Mutating a minibinder against a Chryseobacterium TPM domain-containing protein

The target is a TPM domain-containing protein from an unclassified Chryseobacterium, possibly just one domain of it: MRFSLILLVFALLACKPASNEAVLPSEFQFEKQIGYVNDFTDILTMEQENKLEKIFSDYDLSSTNELGVLTIDSITPFTDINKFGDAVLNDWRFGKDDKFNGLLIIISPKERQASIRFGSGIQKYISDKEAKTIMDQVLIPEFKNENYYSGVLNAVKVIKQKLDKKTDEL

The starting binder is: MPKDMSEEELKKKFEEENEKMKKENPDYDKKFSPLATIIYWPDEDDEDGDGYDLYYIDSKGNFHKEHIKDKK

Folding the sequences together gives this model.
């Protein structure tokens, strides 16, 4: 009696470690995080990248909030850029582990889609409706004109203002 | 808009990815915003140039498609 049905079930479950990974196929790997600014599509100049990187790193230091940008050609094998972005936040561990305070602006210029993904620590200060308004009124108007830097910079100013305003109220 | 995929195919994939994420990440709803917006903006040559499209899964797991016209 070396192979009970219960032992076979446990062995099969123990042999499926890939089931603990998010929505990813076993061979998929995310791009490696470069910094706060991760422009894999070259839509930012080096000067623009350096300016944003300094803004984000200074804000992390002063507030603990981790803000960033990811640009990518394709979100394959994902179809839903929101799920892609959440998986990136998890894989990079973007934000503080005990605060869930990462926010990532994700842009696919080739696929003409974007999203703002953030952890629950940010949601306390920026509602989903407010994030939609930033996308609709700040990001997308600039992105339609290929003004990616201006769009990101202006959105970050609004995001920081909302995060700082809640802190002042404490 | 993904041009090589019907709305029915898109809806199915969004629902599948949502269920898979929740199944594989039991704390998913505690960690991330449930209502993030996907915005597709038109190509400069597209006939849909009067606005943009929204696709998302709501907090109940329902798929939504909305077309938003530019403000006049």

Every structure and change in binding described here is predicted by computation, and none is measured.

The first step makes K20R, S33Q and W41Y in the binder. Helical Lys20 rests on target Val23, loop residue Ser33 hydrogen-bonds to target Arg117, Phe118 and Asp128, and Trp41, on the first strand, lies against target Arg112, Gln113, Ala114, Ile140, Phe143 and Lys144. Is the result a better or a worse binder? A far worse one, the prediction says. No reliable bound arrangement emerges, and the blame cannot be divided among the mutations.

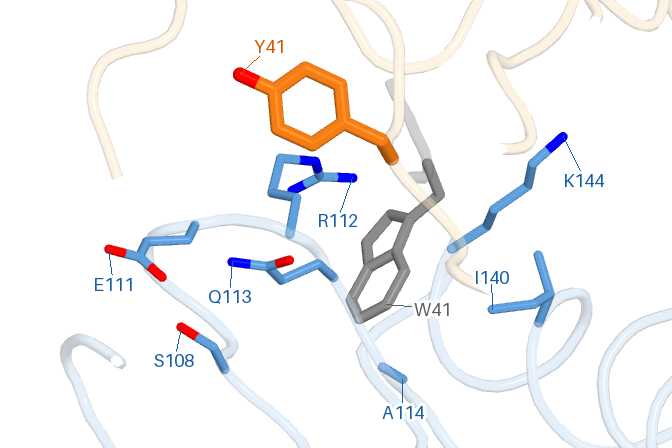
W41Y overlaid on the starting pose near target Arg112, Ile140 and Lys144, with the old side chain gray, the new one orange and target residues blue. The close-ups each come from a single predicted structure, whose polar contacts are dashed; the text counts only contacts that most of the models share.

Next come P2I, L35P and T37P, all in binder loops. Pro2 has no steady partner, Leu35 contacts target Asp128, and Thr37 grazes target residues including Ser115, Lys132 and Met135. Would this be a step backward? No, it is a large predicted step forward, and all three mutations enter the baseline. Ile2 only brushes target Gln113, and Pro35 trades Asp128 for target Asn82. Pro37 packs against Lys132 and Met135 while its backbone hydrogen-bonds to Ser115. Prolines restrict backbone motion and may hold this loop in its binding shape, though no mutation is tested separately.

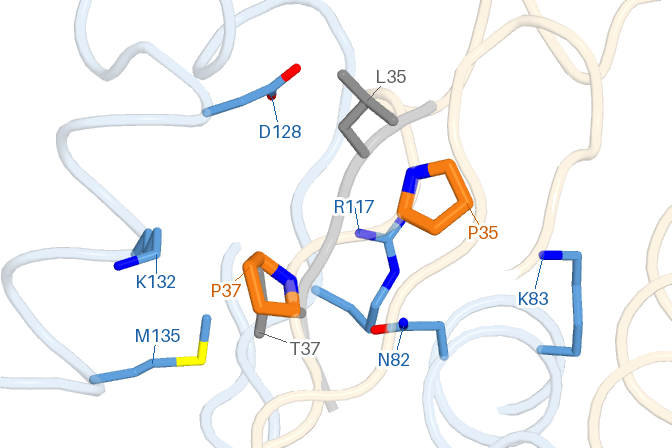
T37P and L35P with target Asn82, Asp128, Lys132 and Met135.

Now take M5I, A36G and W41N. In the binder's loops, Met5 touches target Thr79 and the Ala36 backbone bonds to target Asn82, while Trp41 covers its broad patch. Does this do anything to binding? Yes, predicted binding weakens greatly. Gly36 keeps its bond, but Ile5 loses Thr79, Asn41 merely skims target Arg112, and binder Ile39 loses its backbone pairing with target Ala114. Removing the large ring is a plausible cause, though not an isolated one.

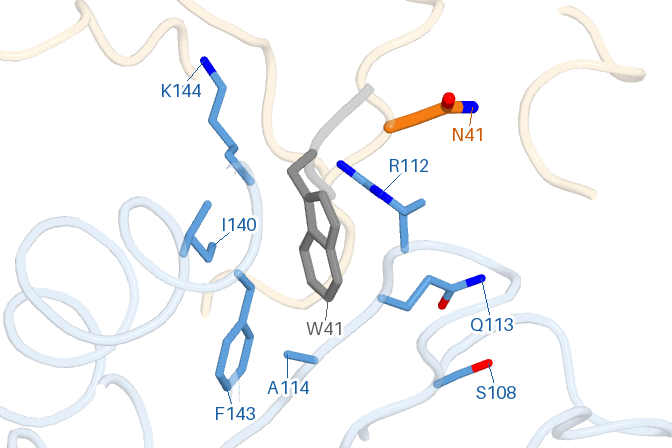
W41N with target Arg112, Ile140, Phe143 and Lys144.

I38V shortens a residue on the binder's first strand that packs against target Ile81. Better or worse? The modelled binder is worse. Valine still reaches Ile81, but neighboring binder Ile39 no longer packs against target Ala114. Isoleucine's extra carbon may help seat the strand.

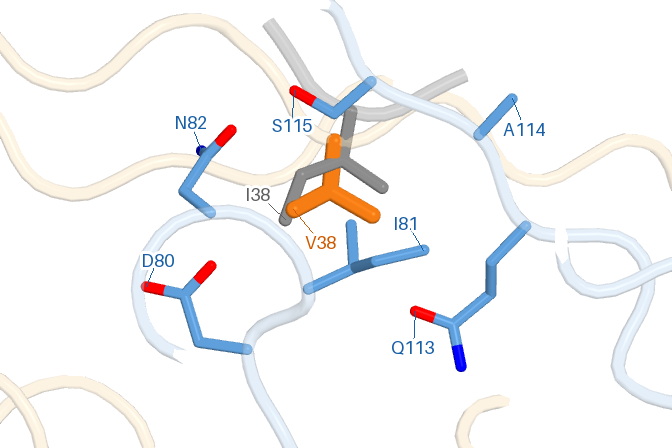
I38V with target Ile81 and Ala114.

Consider M1R, L10N and Y52H. The binder's terminal Met1 touches target Glu111, helical Leu10 grazes target Thr79, and Tyr52, on the second strand, hydrogen-bonds to target Asp136 and packs against it and Ile140. Is this a setback? Yes, predicted binding worsens sharply, with no dependable pose to show which mutation matters.

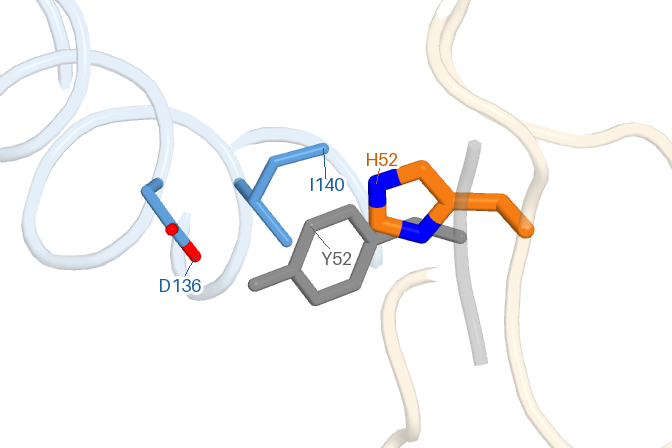
Y52H overlaid on the baseline pose beside target Asp136 and Ile140.

E17K reverses a charge on the binder's helix. Glu17 lies against target Phe78 and Thr79, hydrogen-bonding to the Thr79 side chain and the backbone of Thr79 and Asp80. Does binding notice? Yes, it is predicted to be much weaker, and the complex cannot be placed with confidence. A carboxylate accepts hydrogen bonds from backbone NH groups, a job lysine's side chain cannot do.

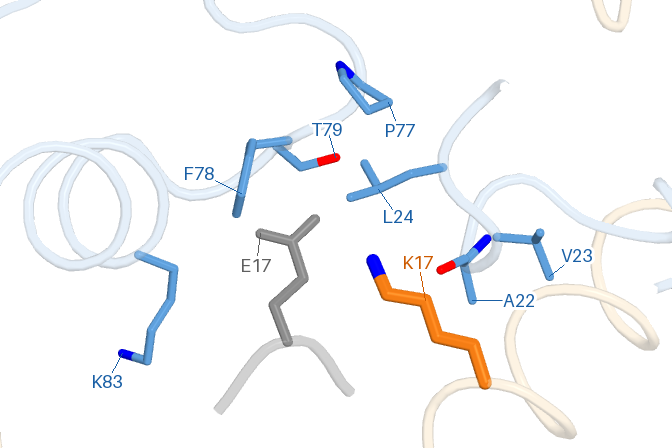
E17K overlaid on the baseline pose near target Phe78, Thr79 and Lys83.

One helical turn along, M21R replaces a methionine that packs against target Lys83. Which way does the binder move? Toward far worse predicted binding, again without a trustworthy pose. Placing a positive charge beside lysine, where a nonpolar chain used to lie, is probably unfavorable.

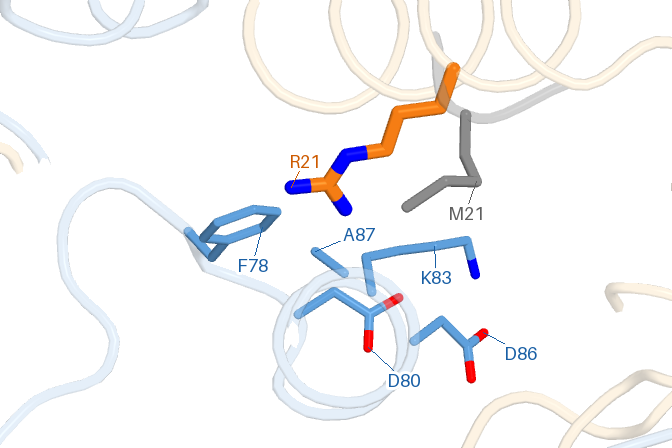
M21R overlaid on the baseline pose near target Lys83, Asp86 and Ala87.

The next step combines M1N, F32N and G51Q, all in binder loops. Met1 touches target Glu111, Phe32 nestles against target Asp86, Leu89 and Asn90, and the Gly51 backbone bonds to target Lys144. Would the binder lose ground? Yes, a great deal in the prediction, which finds no convincing complex. Losing the phenyl ring could explain it, but so could the other changes.

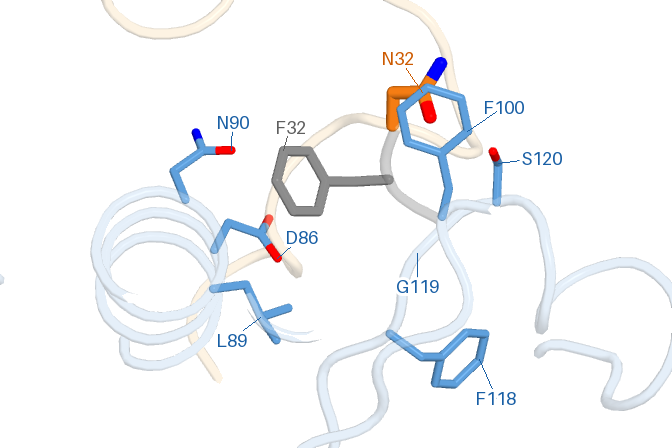
F32N overlaid on the baseline pose near target Asp86, Leu89 and Asn90.

E17Y puts an aromatic ring in place of the glutamate bonded to target Thr79 and Asp80. Does that alter binding? Yes, computed binding falls steeply, and no pose is secure. Since lysine also fares badly, the site seems to need glutamate's compact hydrogen-bond acceptor.

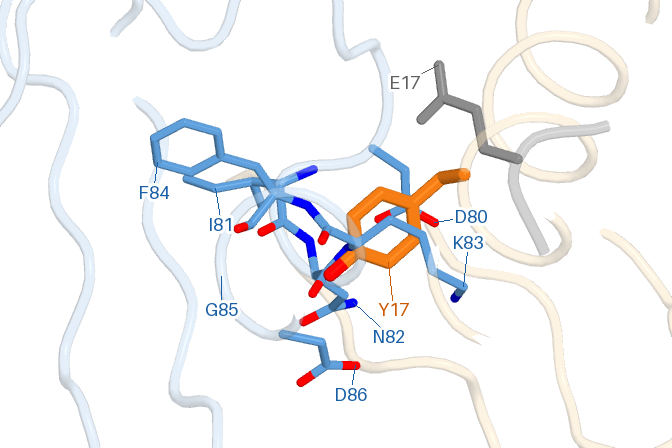
E17Y overlaid on the baseline pose near target Asp80 and Lys83.

Y52F removes only the hydroxyl from the binder tyrosine that meets target Asp136 and Ile140. Does it make a better or a worse binder? A worse one, by prediction. The ring still packs against both, but the hydrogen bond to Asp136 is gone, which suggests that this bond contributes.

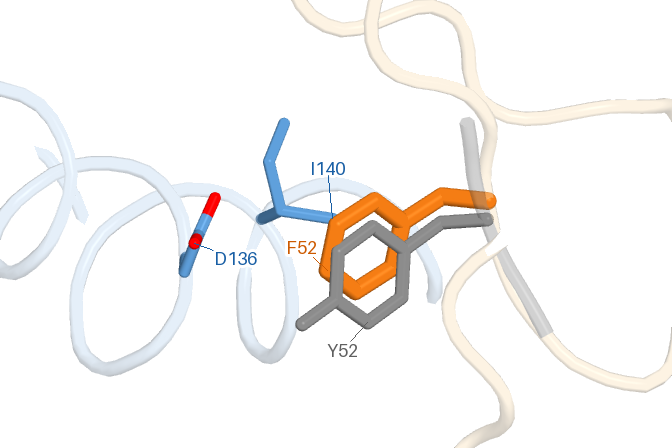
Y52F with target Asp136 and Ile140.

Now try P37T, I38F and D43Q. Binder Pro37 contacts target Ser115, Lys132 and Met135, Ile38 sits on target Ile81, and loop residue Asp43 brushes target Arg112. Is that a step backward? Yes, modelled binding worsens. Thr37 and Phe38 make only glancing contacts, Gln43 stays marginal, and binder Pro34 loses its backbone bond to target Arg117. The loop and strand appear to fit less snugly, although no single mutation can be blamed.

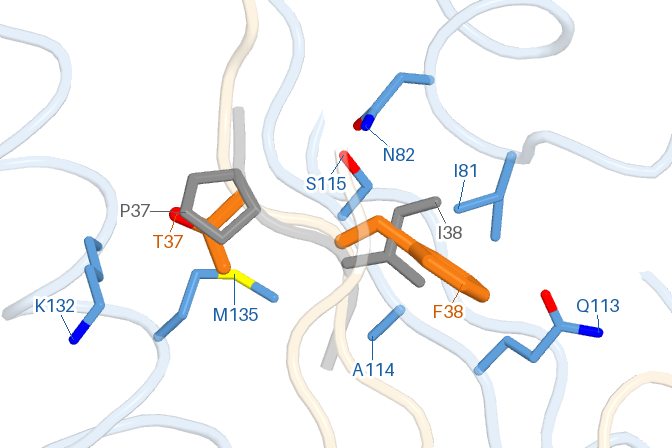
I38F and P37T with target Ile81, Asn82, Lys132 and Met135.

W41Y returns on its own, replacing the tryptophan that spans target Arg112 to Ala114 and Ile140, Phe143 and Lys144. Does swapping one aromatic for another matter? Yes, it greatly weakens predicted binding. Tyrosine keeps only the packing against Arg112 and Gln113, and the backbone bonds to Arg112 disappear. Bridging the target's strand and helix apparently takes tryptophan's larger ring system, consistent with both earlier steps that replaced it.

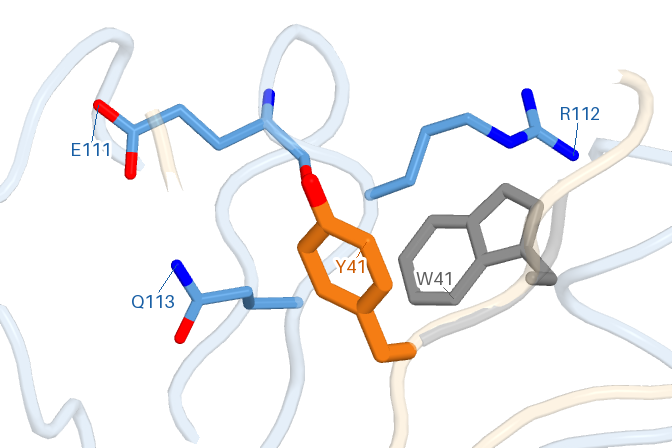
W41Y near target Glu111, Arg112 and Gln113, with the old binder overlaid on the new pose.

N18Y enlarges a residue on the binder's helix that packs against target Lys83. Better or worse? The prediction is worse. Tyr18 still touches Lys83, while elsewhere binder Asp43 gains a salt bridge to target Arg112 and binder Pro42 loses a backbone bond to it. These contacts do not clearly explain the decline.

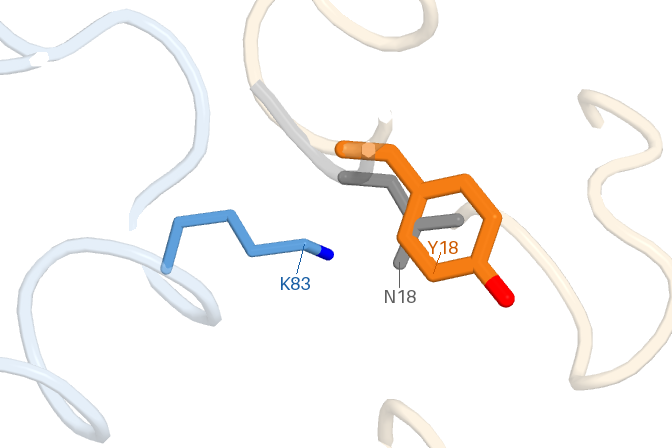
N18Y with target Lys83.

Take F32H, P37D and D70E together. Binder Phe32 lies against target Asp86, Leu89 and Asn90, Pro37 against target Lys132 and Met135, and Asp70, near the binder's end, forms a salt bridge with target Lys144. Would binding suffer? Yes, severely in the prediction, which yields no credible pose. Two nonpolar packing residues turn polar at once, a possible cause that this step cannot confirm.

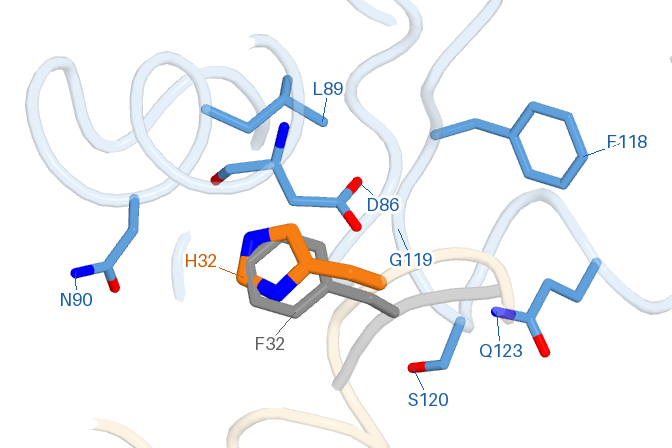
F32H with target Asp86, Leu89 and Asn90.

N18G removes the binder side chain that rests on target Lys83. Does this do anything to binding? Not really, it is predicted to be about neutral, and the baseline keeps Asn18. Glycine hardly touches Lys83, while binder Met21 gains contact with target Asp86. The shifts around target Arg112 resemble those with tyrosine, so they are unlikely to explain that loss. Position 18 may tolerate a missing side chain better than a bulky one.

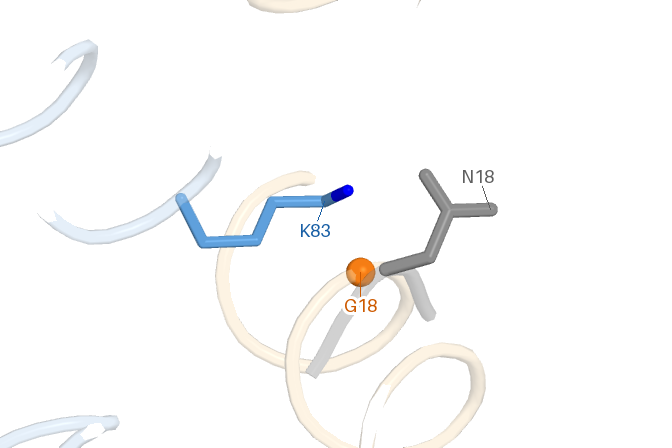
N18G with target Lys83.

Consider F32Q, A36I and L54R. Binder Phe32 packs against target Asp86, Leu89 and Asn90, the Ala36 backbone bonds to target Asn82, and Leu54, on the second strand, grazes target Lys132 and Asp136. Better binder or worse? Far worse, as modelled. Ile36 gains packing against target Ile116, Phe118 and Ala131, and Arg54 forms a salt bridge with Asp136. But Gln32 leaves the phenylalanine's site, and binder Lys30 and Ser33 lose backbone bonds to target Ser120 and Arg117. Phe32 may anchor this loop, though it is never mutated alone.

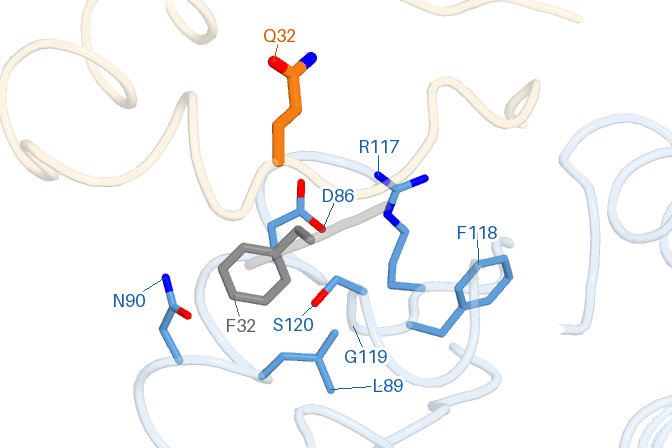
F32Q with target Asp86, Leu89, Asn90 and Ser120.

A36S adds a hydroxyl to the binder alanine whose backbone bonds to target Asn82. Would that be a step backward? No, it is a predicted step forward, and Ser36 joins the baseline. It keeps the Asn82 bond and adds hydrogen bonds to target Arg117 and the Ile116 backbone, although binder Pro35 loses contact with Asn82. A small hydroxyl probably satisfies nearby polar groups without crowding the loop.

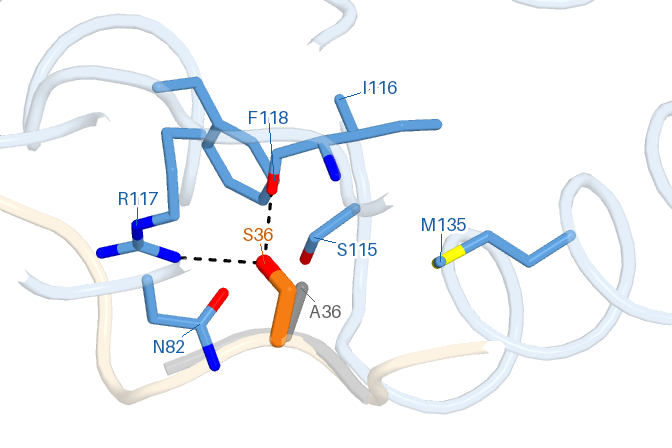
A36S with target Asn82, Ile116 and Arg117.

The best design overall carries P2I, L35P, A36S and T37P, and is predicted to bind far better than the start, with a confidently modelled interface: MIKDMSEEELKKKFEEENEKMKKENPDYDKKFSPPSPIIYWPDEDDEDGDGYDLYYIDSKGNFHKEHIKDKK

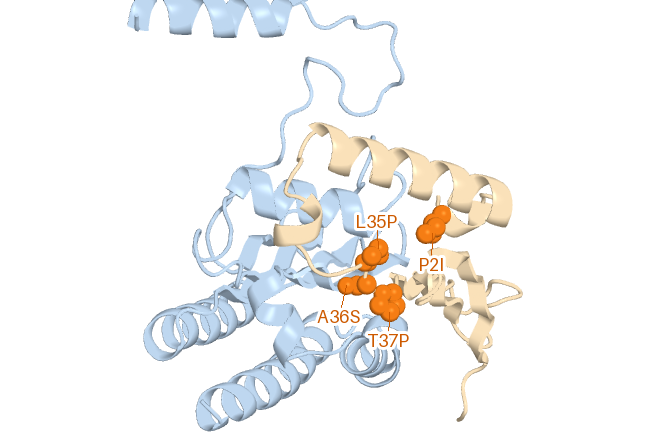
The whole final complex, with the target pale blue, the binder pale orange and side chains that differ from the start as orange spheres.

The predictions favor a binder whose loop and first strand follow the target from Arg112 to Ser120, making backbone hydrogen bonds along the way. In that stretch of the binder, they favor a small hydroxyl at 36, isoleucine at 38 against target Ile81, and tryptophan at 41 reaching target Ile140, Phe143 and Lys144. Prolines at 35 and 37 and phenylalanine at 32 also look valuable, on evidence from combined mutations only. Elsewhere they favor glutamate at 17 for target Thr79 and Asp80, methionine at 21 against target Lys83, and tyrosine at 52 with its hydroxyl on target Asp136. They disfavor positive charge at 17 or 21, an aromatic ring at 17 or 18, and smaller side chains at 38 or 41, even when the swap looks conservative.